# Fitting a nanobody to a protein adenylyltransferase

How do you cover a greasy patch that has acids for neighbours? That is the problem posed by this site on an archaeal protein adenylyltransferase. A helix displays aromatic and aliphatic side chains among carboxylates, and a nearby strand offers backbone hydrogen bonds. A binder has to bury the nonpolar surface without leaving the polar groups stranded.

Here is the target: MSTLEDLDKSKIINLLKTNKDKLKKYYVKQIGIFGSFSRGESTSKSDIDLLIEFEDGKKDYDNYIEVIFFLEKILQRDVDVVTFEALSPYMKSKIIEETHFEKF

And here is the starting nanobody: QVQLQESGGGLVQAGGSLRLSCAASGSISGILEMGWYRQAPGKEREFVAAILRSGNLYYRDSVKGRFTISRDNAKNTVYLQMNSLKPEDTAVYYCAAGYESGGRYRKYWGQGTQVTVSS

Predicted starting complex, target first:
């Protein structure tokens, strides 16, 4: 069942909270929502901008992709993902200011 | 930066077979996974199959045992062998690639290829 056109920040947060145990099994420490969904500017065409932090040393390509597939499944939308480990100090400061975080 | 070109779609009778191909070009070193999705008229796009860089395979339950995803690394091409086709497999099939560069993951999509299964 799809609600793509009705998706907003609050629904994303609720879906993440509901799936906390599964995300924790994938070693996800926290997920941040930024971009158009965080600013309330999303449209039916907007990809979901997510910042993902894994537990130290727990990111590998398969785990990373499995988390992305899982998030696309529960959110029913393409996701654009940035990892904490890859952020420059400047971009980290800018993104964190607008980001809502869910910890697991 | 990644281009995907599907081929191999067509018209086939129920019980028949087709093989789809998806050739990737451009900045391919960042591809972490490739796969197939499909969309029937009036329906949501749905996941069909994927192959990860590791070689791990994922399938939608309804195609498991009938469809096989494979990869030719030398050609940067992914194949979907579709056997025992049913009318409900009729859809536009899209190739997709998950690409990561500079810590940012994004999905790229092909143009789609029509598969029609007649009864």
């Amino acid at each position: 069942m799809s609600t793509l056109e009705d998706l907003d920040k609050s629904k994303i947060i609720n879906l993440l909270k509901t799936n906390k145990d599964k995300l924790k099994k994938y070693y996800v420490k926290q997920i941040g929502i930024f971009g158009s969904f965080s600013r309330g500017e999303s449209t039916s065409k907007s990809d979901i901008d997510l910042l993902i932090e894994f537990e130290d040393g727990k990111k590998d390509y398969d785990n990373y992709i499995e988390v992305i597939f899982f998030l696309e499944k529960i959110l029913q939308r393409d996701v654009d993902v940035v990892t904490f480990e890859a952020l420059s100090p400047y971009m980290k400061s800018k993104i964190i200011e607008e980001t809502h975080f869910e910890k697991f | 930066q990644v281009q995907l070109q599907e081929s191999g779609g067509g018209l086939v009778q129920a019980g028949g077979s087709l093989r789809l191909s998806c050739a990737a070009s451009g900045s391919i070193s960042g591809i972490l996974e490739m796969g197939w999705y499909r969309q029937a008229p009036g329906k949501e796009r749905e996941f069909v199959a994927a192959i990860l860089r590791s070689g791990n395979l994922y399938y939608r339950d309804s195609v498991k045992g009938r469809f096989t995803i494979s990869r030719d690394n030398a050609k940067n091409t992914v194949y979907l062998q579709m056997n025992s086709l049913k009318p409900e497999d009729t859809a536009v099939y899209y190739c997709a690639a998950g690409y990561e560069s500079g810590g940012r993951y994004r999905k790229y999509w092909g143009q789609g290829t029509q598969v029609t299964v007649s009864s």

Every structure and outcome here is computed, and none has been checked by experiment. Numbering runs sequentially along each chain and follows no antibody scheme.

At the outset, the binder's CDR1 and CDR2 loops face the target helix from Y61 to F69, while CDR3 reaches the strand from V79 to T83. We compare each mutant with the best design so far, which we call the parent sequence.

## L32Y and R104F

We begin with two mutations in the binder. L32, in CDR1, rests against the target's Y61, Y64 and I65. R104, in CDR3, forms salt bridges with target D49 and D80 and leans on V82.

Predicted affinity falls sharply, and the mutant cannot be placed reliably on the target. Crowding at 32 or the lost charge at 104 could be responsible, but we have no contacts to decide between them.

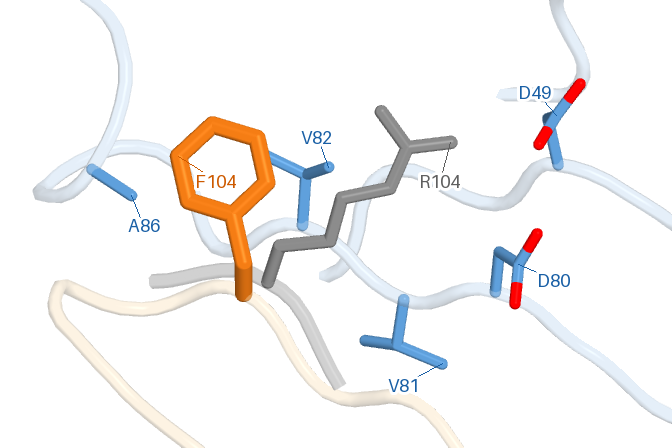
R104F beside target D49, D80, V81, V82 and A86, with the old side chain gray, the new one orange and target residues blue. Dashes in these pictures mark polar contacts in a single prediction; only those that persist from model to model count as bonds in the text.

## R104I and Y105M

Here the same salt-bridging arginine becomes isoleucine, and its neighbour becomes methionine. That neighbour, Y105, lays its ring against target Y64, I65 and I68 and pairs its backbone with V81.

This is a far poorer predicted binder, with no dependable binding geometry. Since Y105 spans helix and strand, changing both residues may unseat CDR3.

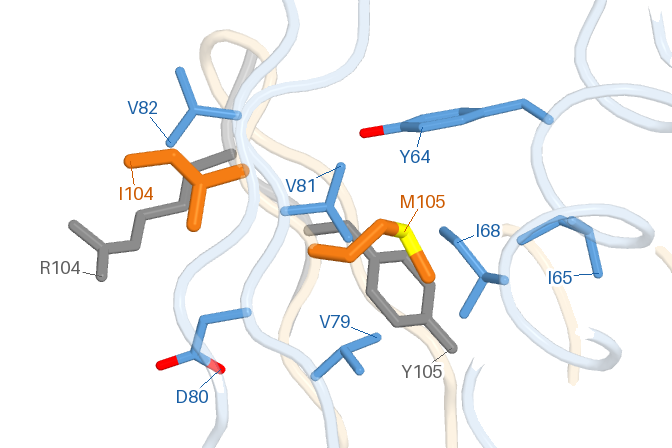
R104I and Y105M, laid onto the parent's pose, with target Y64, I65, I68 and V79 to V82.

## L32M and G102Y

Now methionine replaces the leucine lying against the target helix, and tyrosine replaces G102, which only grazes target A86.

By the score, little changes, and we keep the parent sequence. M32 meets the same target residues, Y61, Y64 and I65, so a flexible nonpolar chain seems an adequate substitute. Y102 finds little more to touch than glycine does.

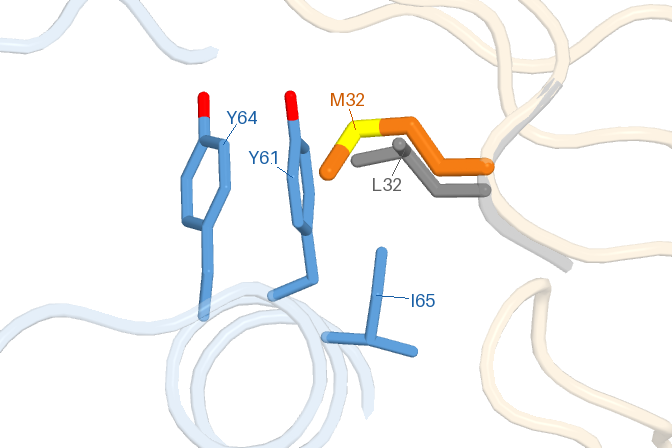
L32M with target Y61, Y64 and I65.

## L52Y and N56K

Let's turn to CDR2. L52 sits against the target's D62, I65 and F69, and N56 donates a hydrogen bond to that same D62.

The pair brings a predicted gain and enters the parent sequence. Y52 keeps the leucine's partners and adds target E66, with which K56 forms a salt bridge. Meanwhile, binder Y58 and Y105 give up packing against target E66 and I65, respectively. The broader ring plausibly covers the helix better, though we cannot separate its effect from the lysine's.

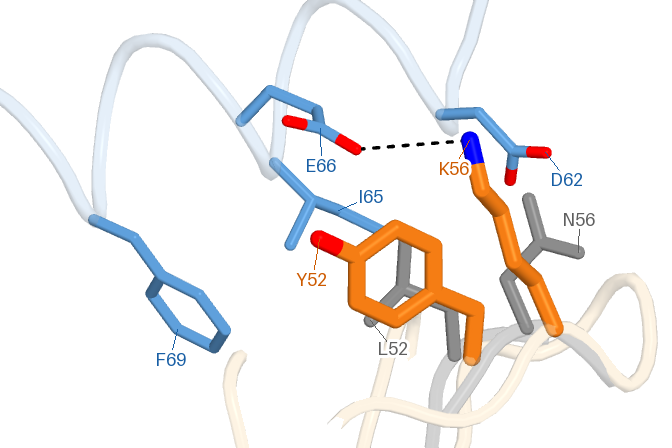
L52Y and N56K with target D62, I65, E66 and F69.

## Y58K

Further along CDR2, Y58 makes a hydrogen bond to target E66. What happens with lysine there?

Predicted affinity rises, and we carry K58 forward. It forms a salt bridge with target E66 and lies along F69, which the binder's framework residue F47 now touches too. The gain belongs to this single mutation, but its cause could be the new charge or a closer fit around F69 once the bulky ring is gone.

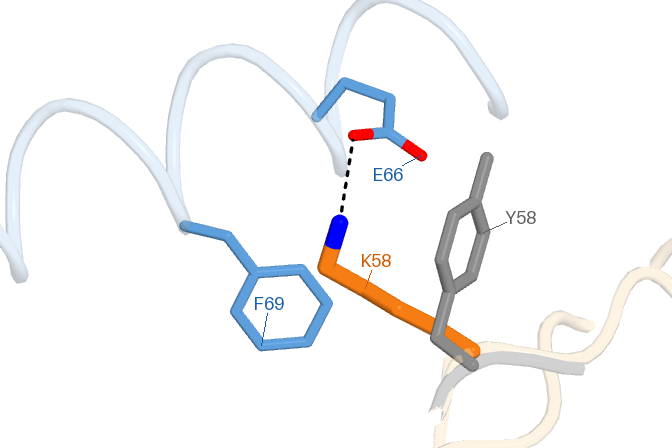
Y58K with target E66 and F69.

## L32D and R104Y

This mutant puts aspartate where L32 meets target Y61, Y64 and I65. It also puts tyrosine in place of R104, which now pairs with target D80 and touches V82.

It is expected to be a weaker binder, so we set it aside. D32 hydrogen-bonds to target Y61 but loses Y64, while Y104 keeps V82 without the salt bridge. New hydrogen bonds from binder Y37 and R53 to target E72 and Y61 do not rescue it. Burying a carboxylate probably has a cost, as may losing the arginine.

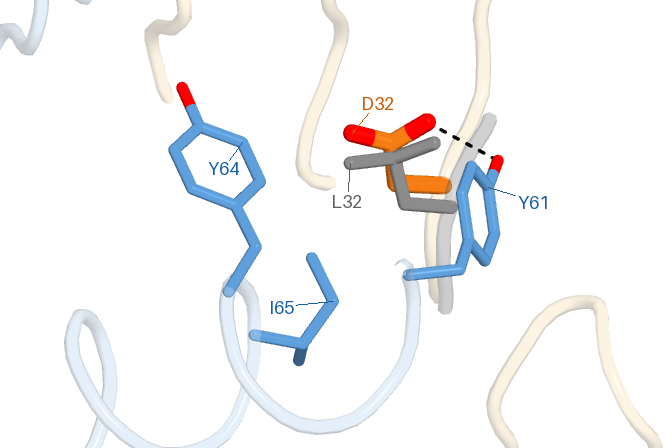
L32D with target Y61, Y64 and I65.

## K56N and K107Y

Two binder lysines change here, each part of a salt bridge: K56 with target E66, and K107 with target E72.

The predicted loss is large, and no trustworthy pose emerges. Because the starting design docks with asparagine at 56, suspicion falls on K107Y, which takes a positive partner away from E72. That remains an inference.

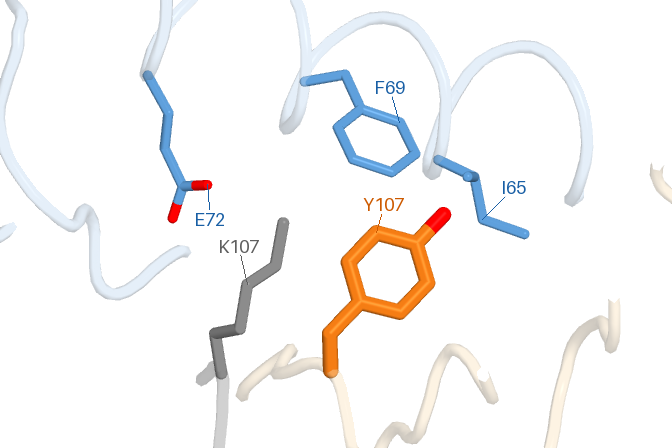
K107Y with target I65, F69 and E72.

## E33Y and E100D

Next come two binder glutamates. E33, in CDR1, lies against target I65 and F69, while E100, in CDR3, merely brushes target Y61 and Y64.

The mutant is a better predicted binder and becomes the parent sequence. Y33 touches the same I65 and F69, presumably covering them better with its flat ring. The shorter D100 settles against target Y64 and hydrogen-bonds to it. Other CDR3 contacts shift: G103 adds a hydrogen bond to target T83, K107 rests on target D78, and Y105 trades packing against target Y64 for V81. Either mutation could contribute.

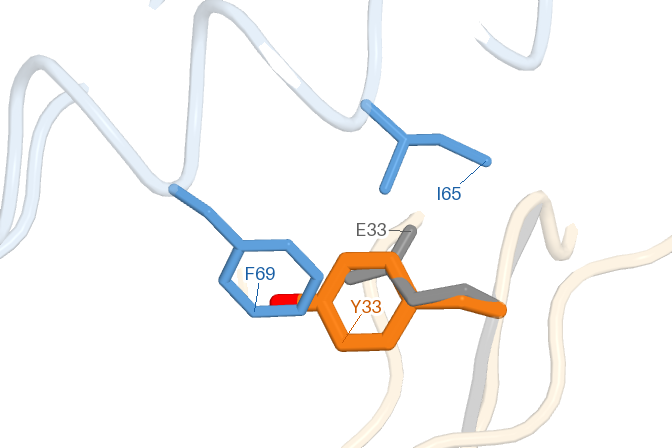
E33Y with target I65 and F69.

## Y52L and Y105F

Y52 now covers target D62, I65, E66 and F69 and hydrogen-bonds to E66, while Y105 touches target I68 and V81. The first returns to leucine, and the second loses its hydroxyl.

Predicted affinity drops steeply. L52 retains only I65, whereas F105 keeps I68 and the backbone bond to V81. The shrunken footprint points toward position 52, although the missing hydroxyl at 105 may matter as well.

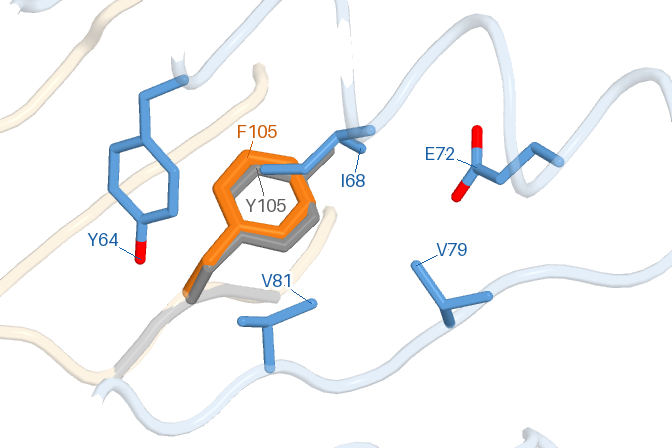
Y105F with target Y64, I68, E72, V79 and V81.

## K56Y and K58A

Both of these CDR2 lysines form salt bridges with target E66, and K58 also lies along target F69. One becomes tyrosine, the other alanine.

Predicted affinity holds about level, and the parent sequence stays. Y56 only skims target D62 and E66, and A58 has no consistent partner. So these salt bridges look dispensable, and the earlier gain at 58 may owe something to removing the tyrosine.

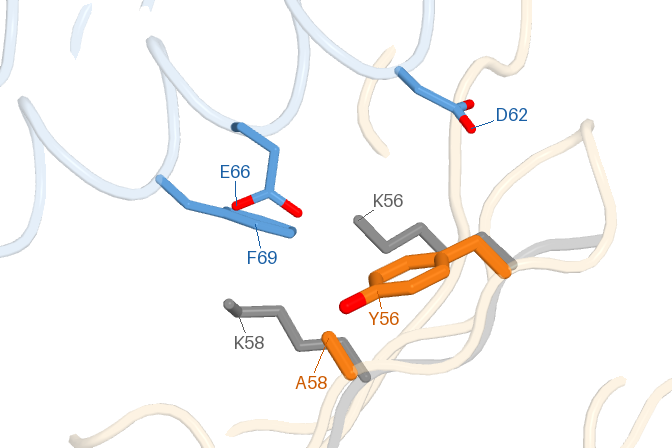
K56Y and K58A with target D62, E66 and F69.

## S54Y and G103V

Now two small binder residues grow. S54 hydrogen-bonds to target D62, and G103 uses its backbone to bond with target T83.

The result is a predicted draw, and neither mutation is kept. Y54 leans on target Y61, while V103 loses the T83 bonds and makes only glancing contact. New interactions may compensate, including a hydrogen bond from binder R53 to target Y61 and a salt bridge from binder R104 to target D49.

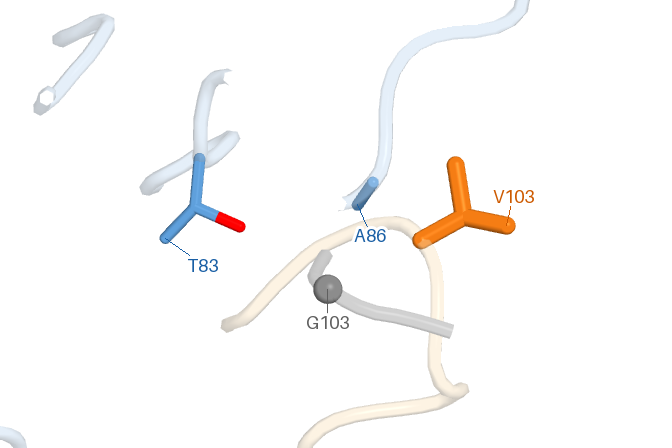
G103V with target T83 and A86.

## Y105F and K107N

Phenylalanine replaces Y105, which touches target I68 and V81. Asparagine replaces K107, which by now forms salt bridges with both E72 and D78 of the target.

This mutant is inferior by the score. N107 reaches both acids, but through neutral hydrogen bonds. F105 keeps its backbone pairing and touches target Y64 and I68, while binder D100 loses its hold on Y64. The lost charge is a plausible cause, yet both mutants containing Y105F fare worse, so we cannot clear that mutation.

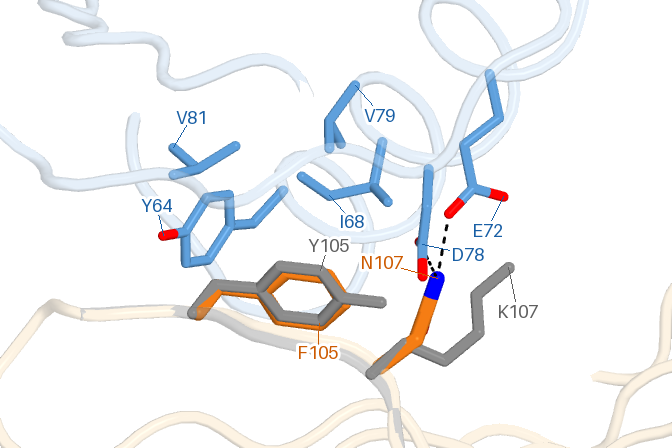
Y105F and K107N with target Y64, I68, E72, D78, V79 and V81.

## Y33E and K56N

Here two binder residues return to their starting identities: Y33, which covers target I65 and F69, and K56, which pairs with target E66.

We see a predicted loss. E33 still touches I65 and F69, and N56 regains its hydrogen bond to target D62, but binder D100, Y105 and K107 each lose some packing. With D100 still present, the result suggests that the ring at 33 has value of its own, though K56N clouds the comparison.

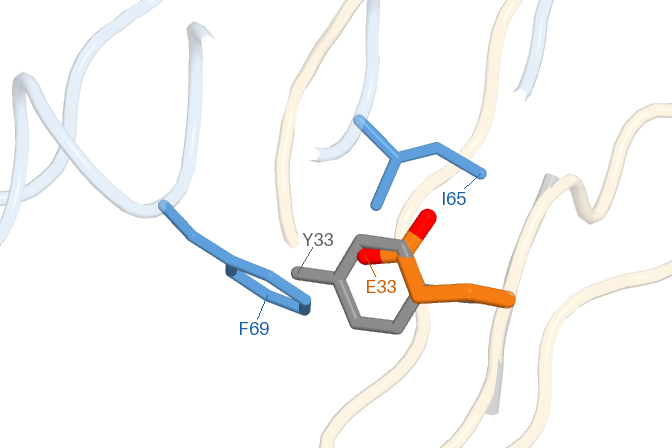
Y33E with target I65 and F69.

## R53V

R53, in CDR2, makes only faint contact with target Y61. Valine exchanges its long, charged chain for a short, branched one.

Predicted binding is essentially unchanged, so arginine stays. V53 does nestle against Y61, but the contact apparently adds little.

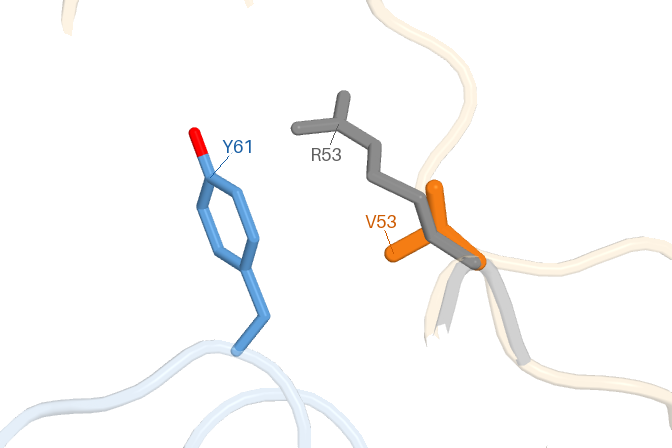
R53V with target Y61.

## Y33L

Consider binder Y33 alone, lying across target I65 and F69. Leucine offers that surface an aliphatic side chain.

The mutant is expected to be a much weaker binder. L33 touches the same residues, so its partners alone do not explain the drop. Elsewhere, binder A50 loses target F69, Y105 loses packing against target V81, and G103 loses a hydrogen bond to target T83. Hydrophobicity seems insufficient here, and the tyrosine's shape may help seat the neighbouring loops.

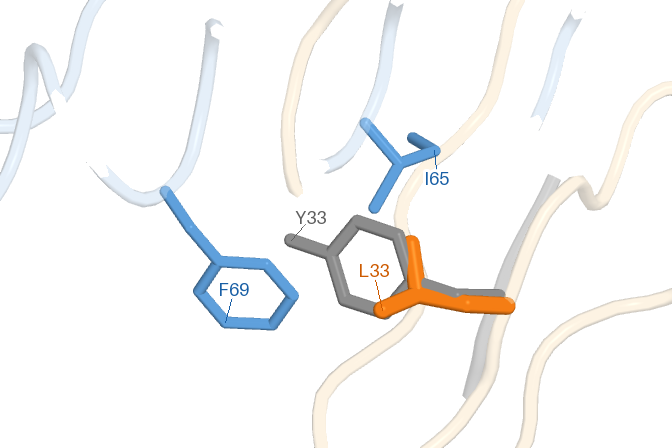
Y33L with target I65 and F69.

## G102L

Back in CDR3, leucine replaces G102, which scarcely reaches target A86.

There is no clear predicted gain or loss, and glycine remains. Leucine is just as marginal a neighbour to A86, like tyrosine before it, so side chains here probably point toward solvent.

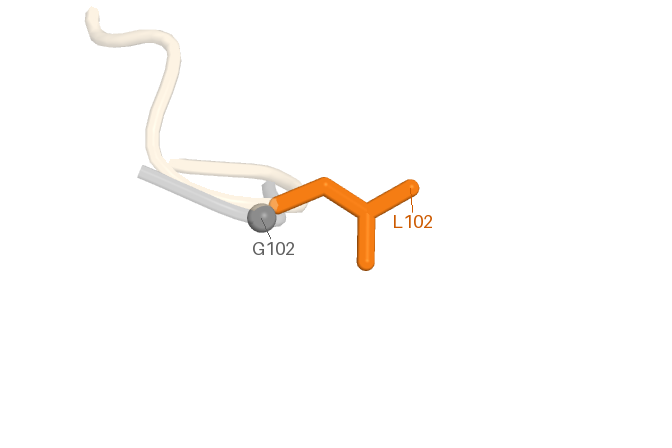
G102L, with no target residue close enough to be drawn.

## R53K and K56S

Lysine replaces R53, at the fringe of target Y61, and serine replaces K56, a salt-bridge partner of target E66.

By the score, this one roughly ties with the parent sequence, which we retain. K53 makes no lasting contact, and S56 hydrogen-bonds to target D62. Position 56 appears able to serve either acid.

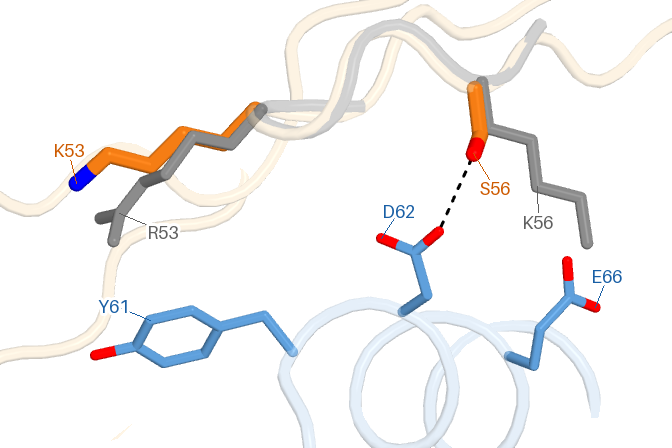
K56S and R53K with target Y61, D62 and E66.

## E33Y, L52Y, N56K, Y58K and E100D together

The best design overall carries these five mutations. It is a far better predicted binder than the starting nanobody, and its interface is modelled with confidence.

Here is its sequence: QVQLQESGGGLVQAGGSLRLSCAASGSISGILYMGWYRQAPGKEREFVAAIYRSGKLKYRDSVKGRFTISRDNAKNTVYLQMNSLKPEDTAVYYCAAGYDSGGRYRKYWGQGTQVTVSS

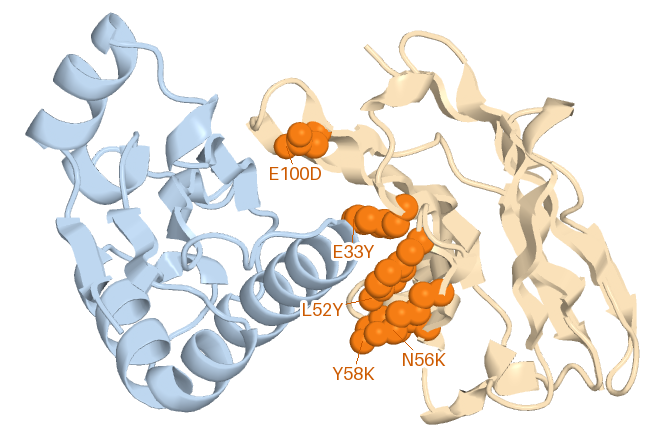
The whole final complex, with the target pale blue, the binder pale orange and side chains that differ from the start as orange spheres.

So what does this target want? The predictions favor tyrosines at binder positions 33 and 52, spread over the target's I65 and F69, with the most direct evidence at 33. Beside them, position 32 suits leucine or methionine.

In CDR3, they favor keeping Y105 against target I68 and V81, and a positive K107 between target E72 and D78. D100 suits target Y64, and R104 is safest retained, although it ends up against target M91 without its early salt bridges. All this CDR3 advice rests on paired mutations.

Binder positions 53, 56 and 102 look permissive, and 58 does better with lysine than tyrosine without appearing to need the charge. What the predictions discourage is leucine or glutamate at 33 and, less certainly, leucine at 52, aspartate or tyrosine at 32, replacing Y105, or neutralizing 104 or 107. Their preferred binder covers the helix with aromatic rings and keeps CDR3 paired with the strand and the acids beside it.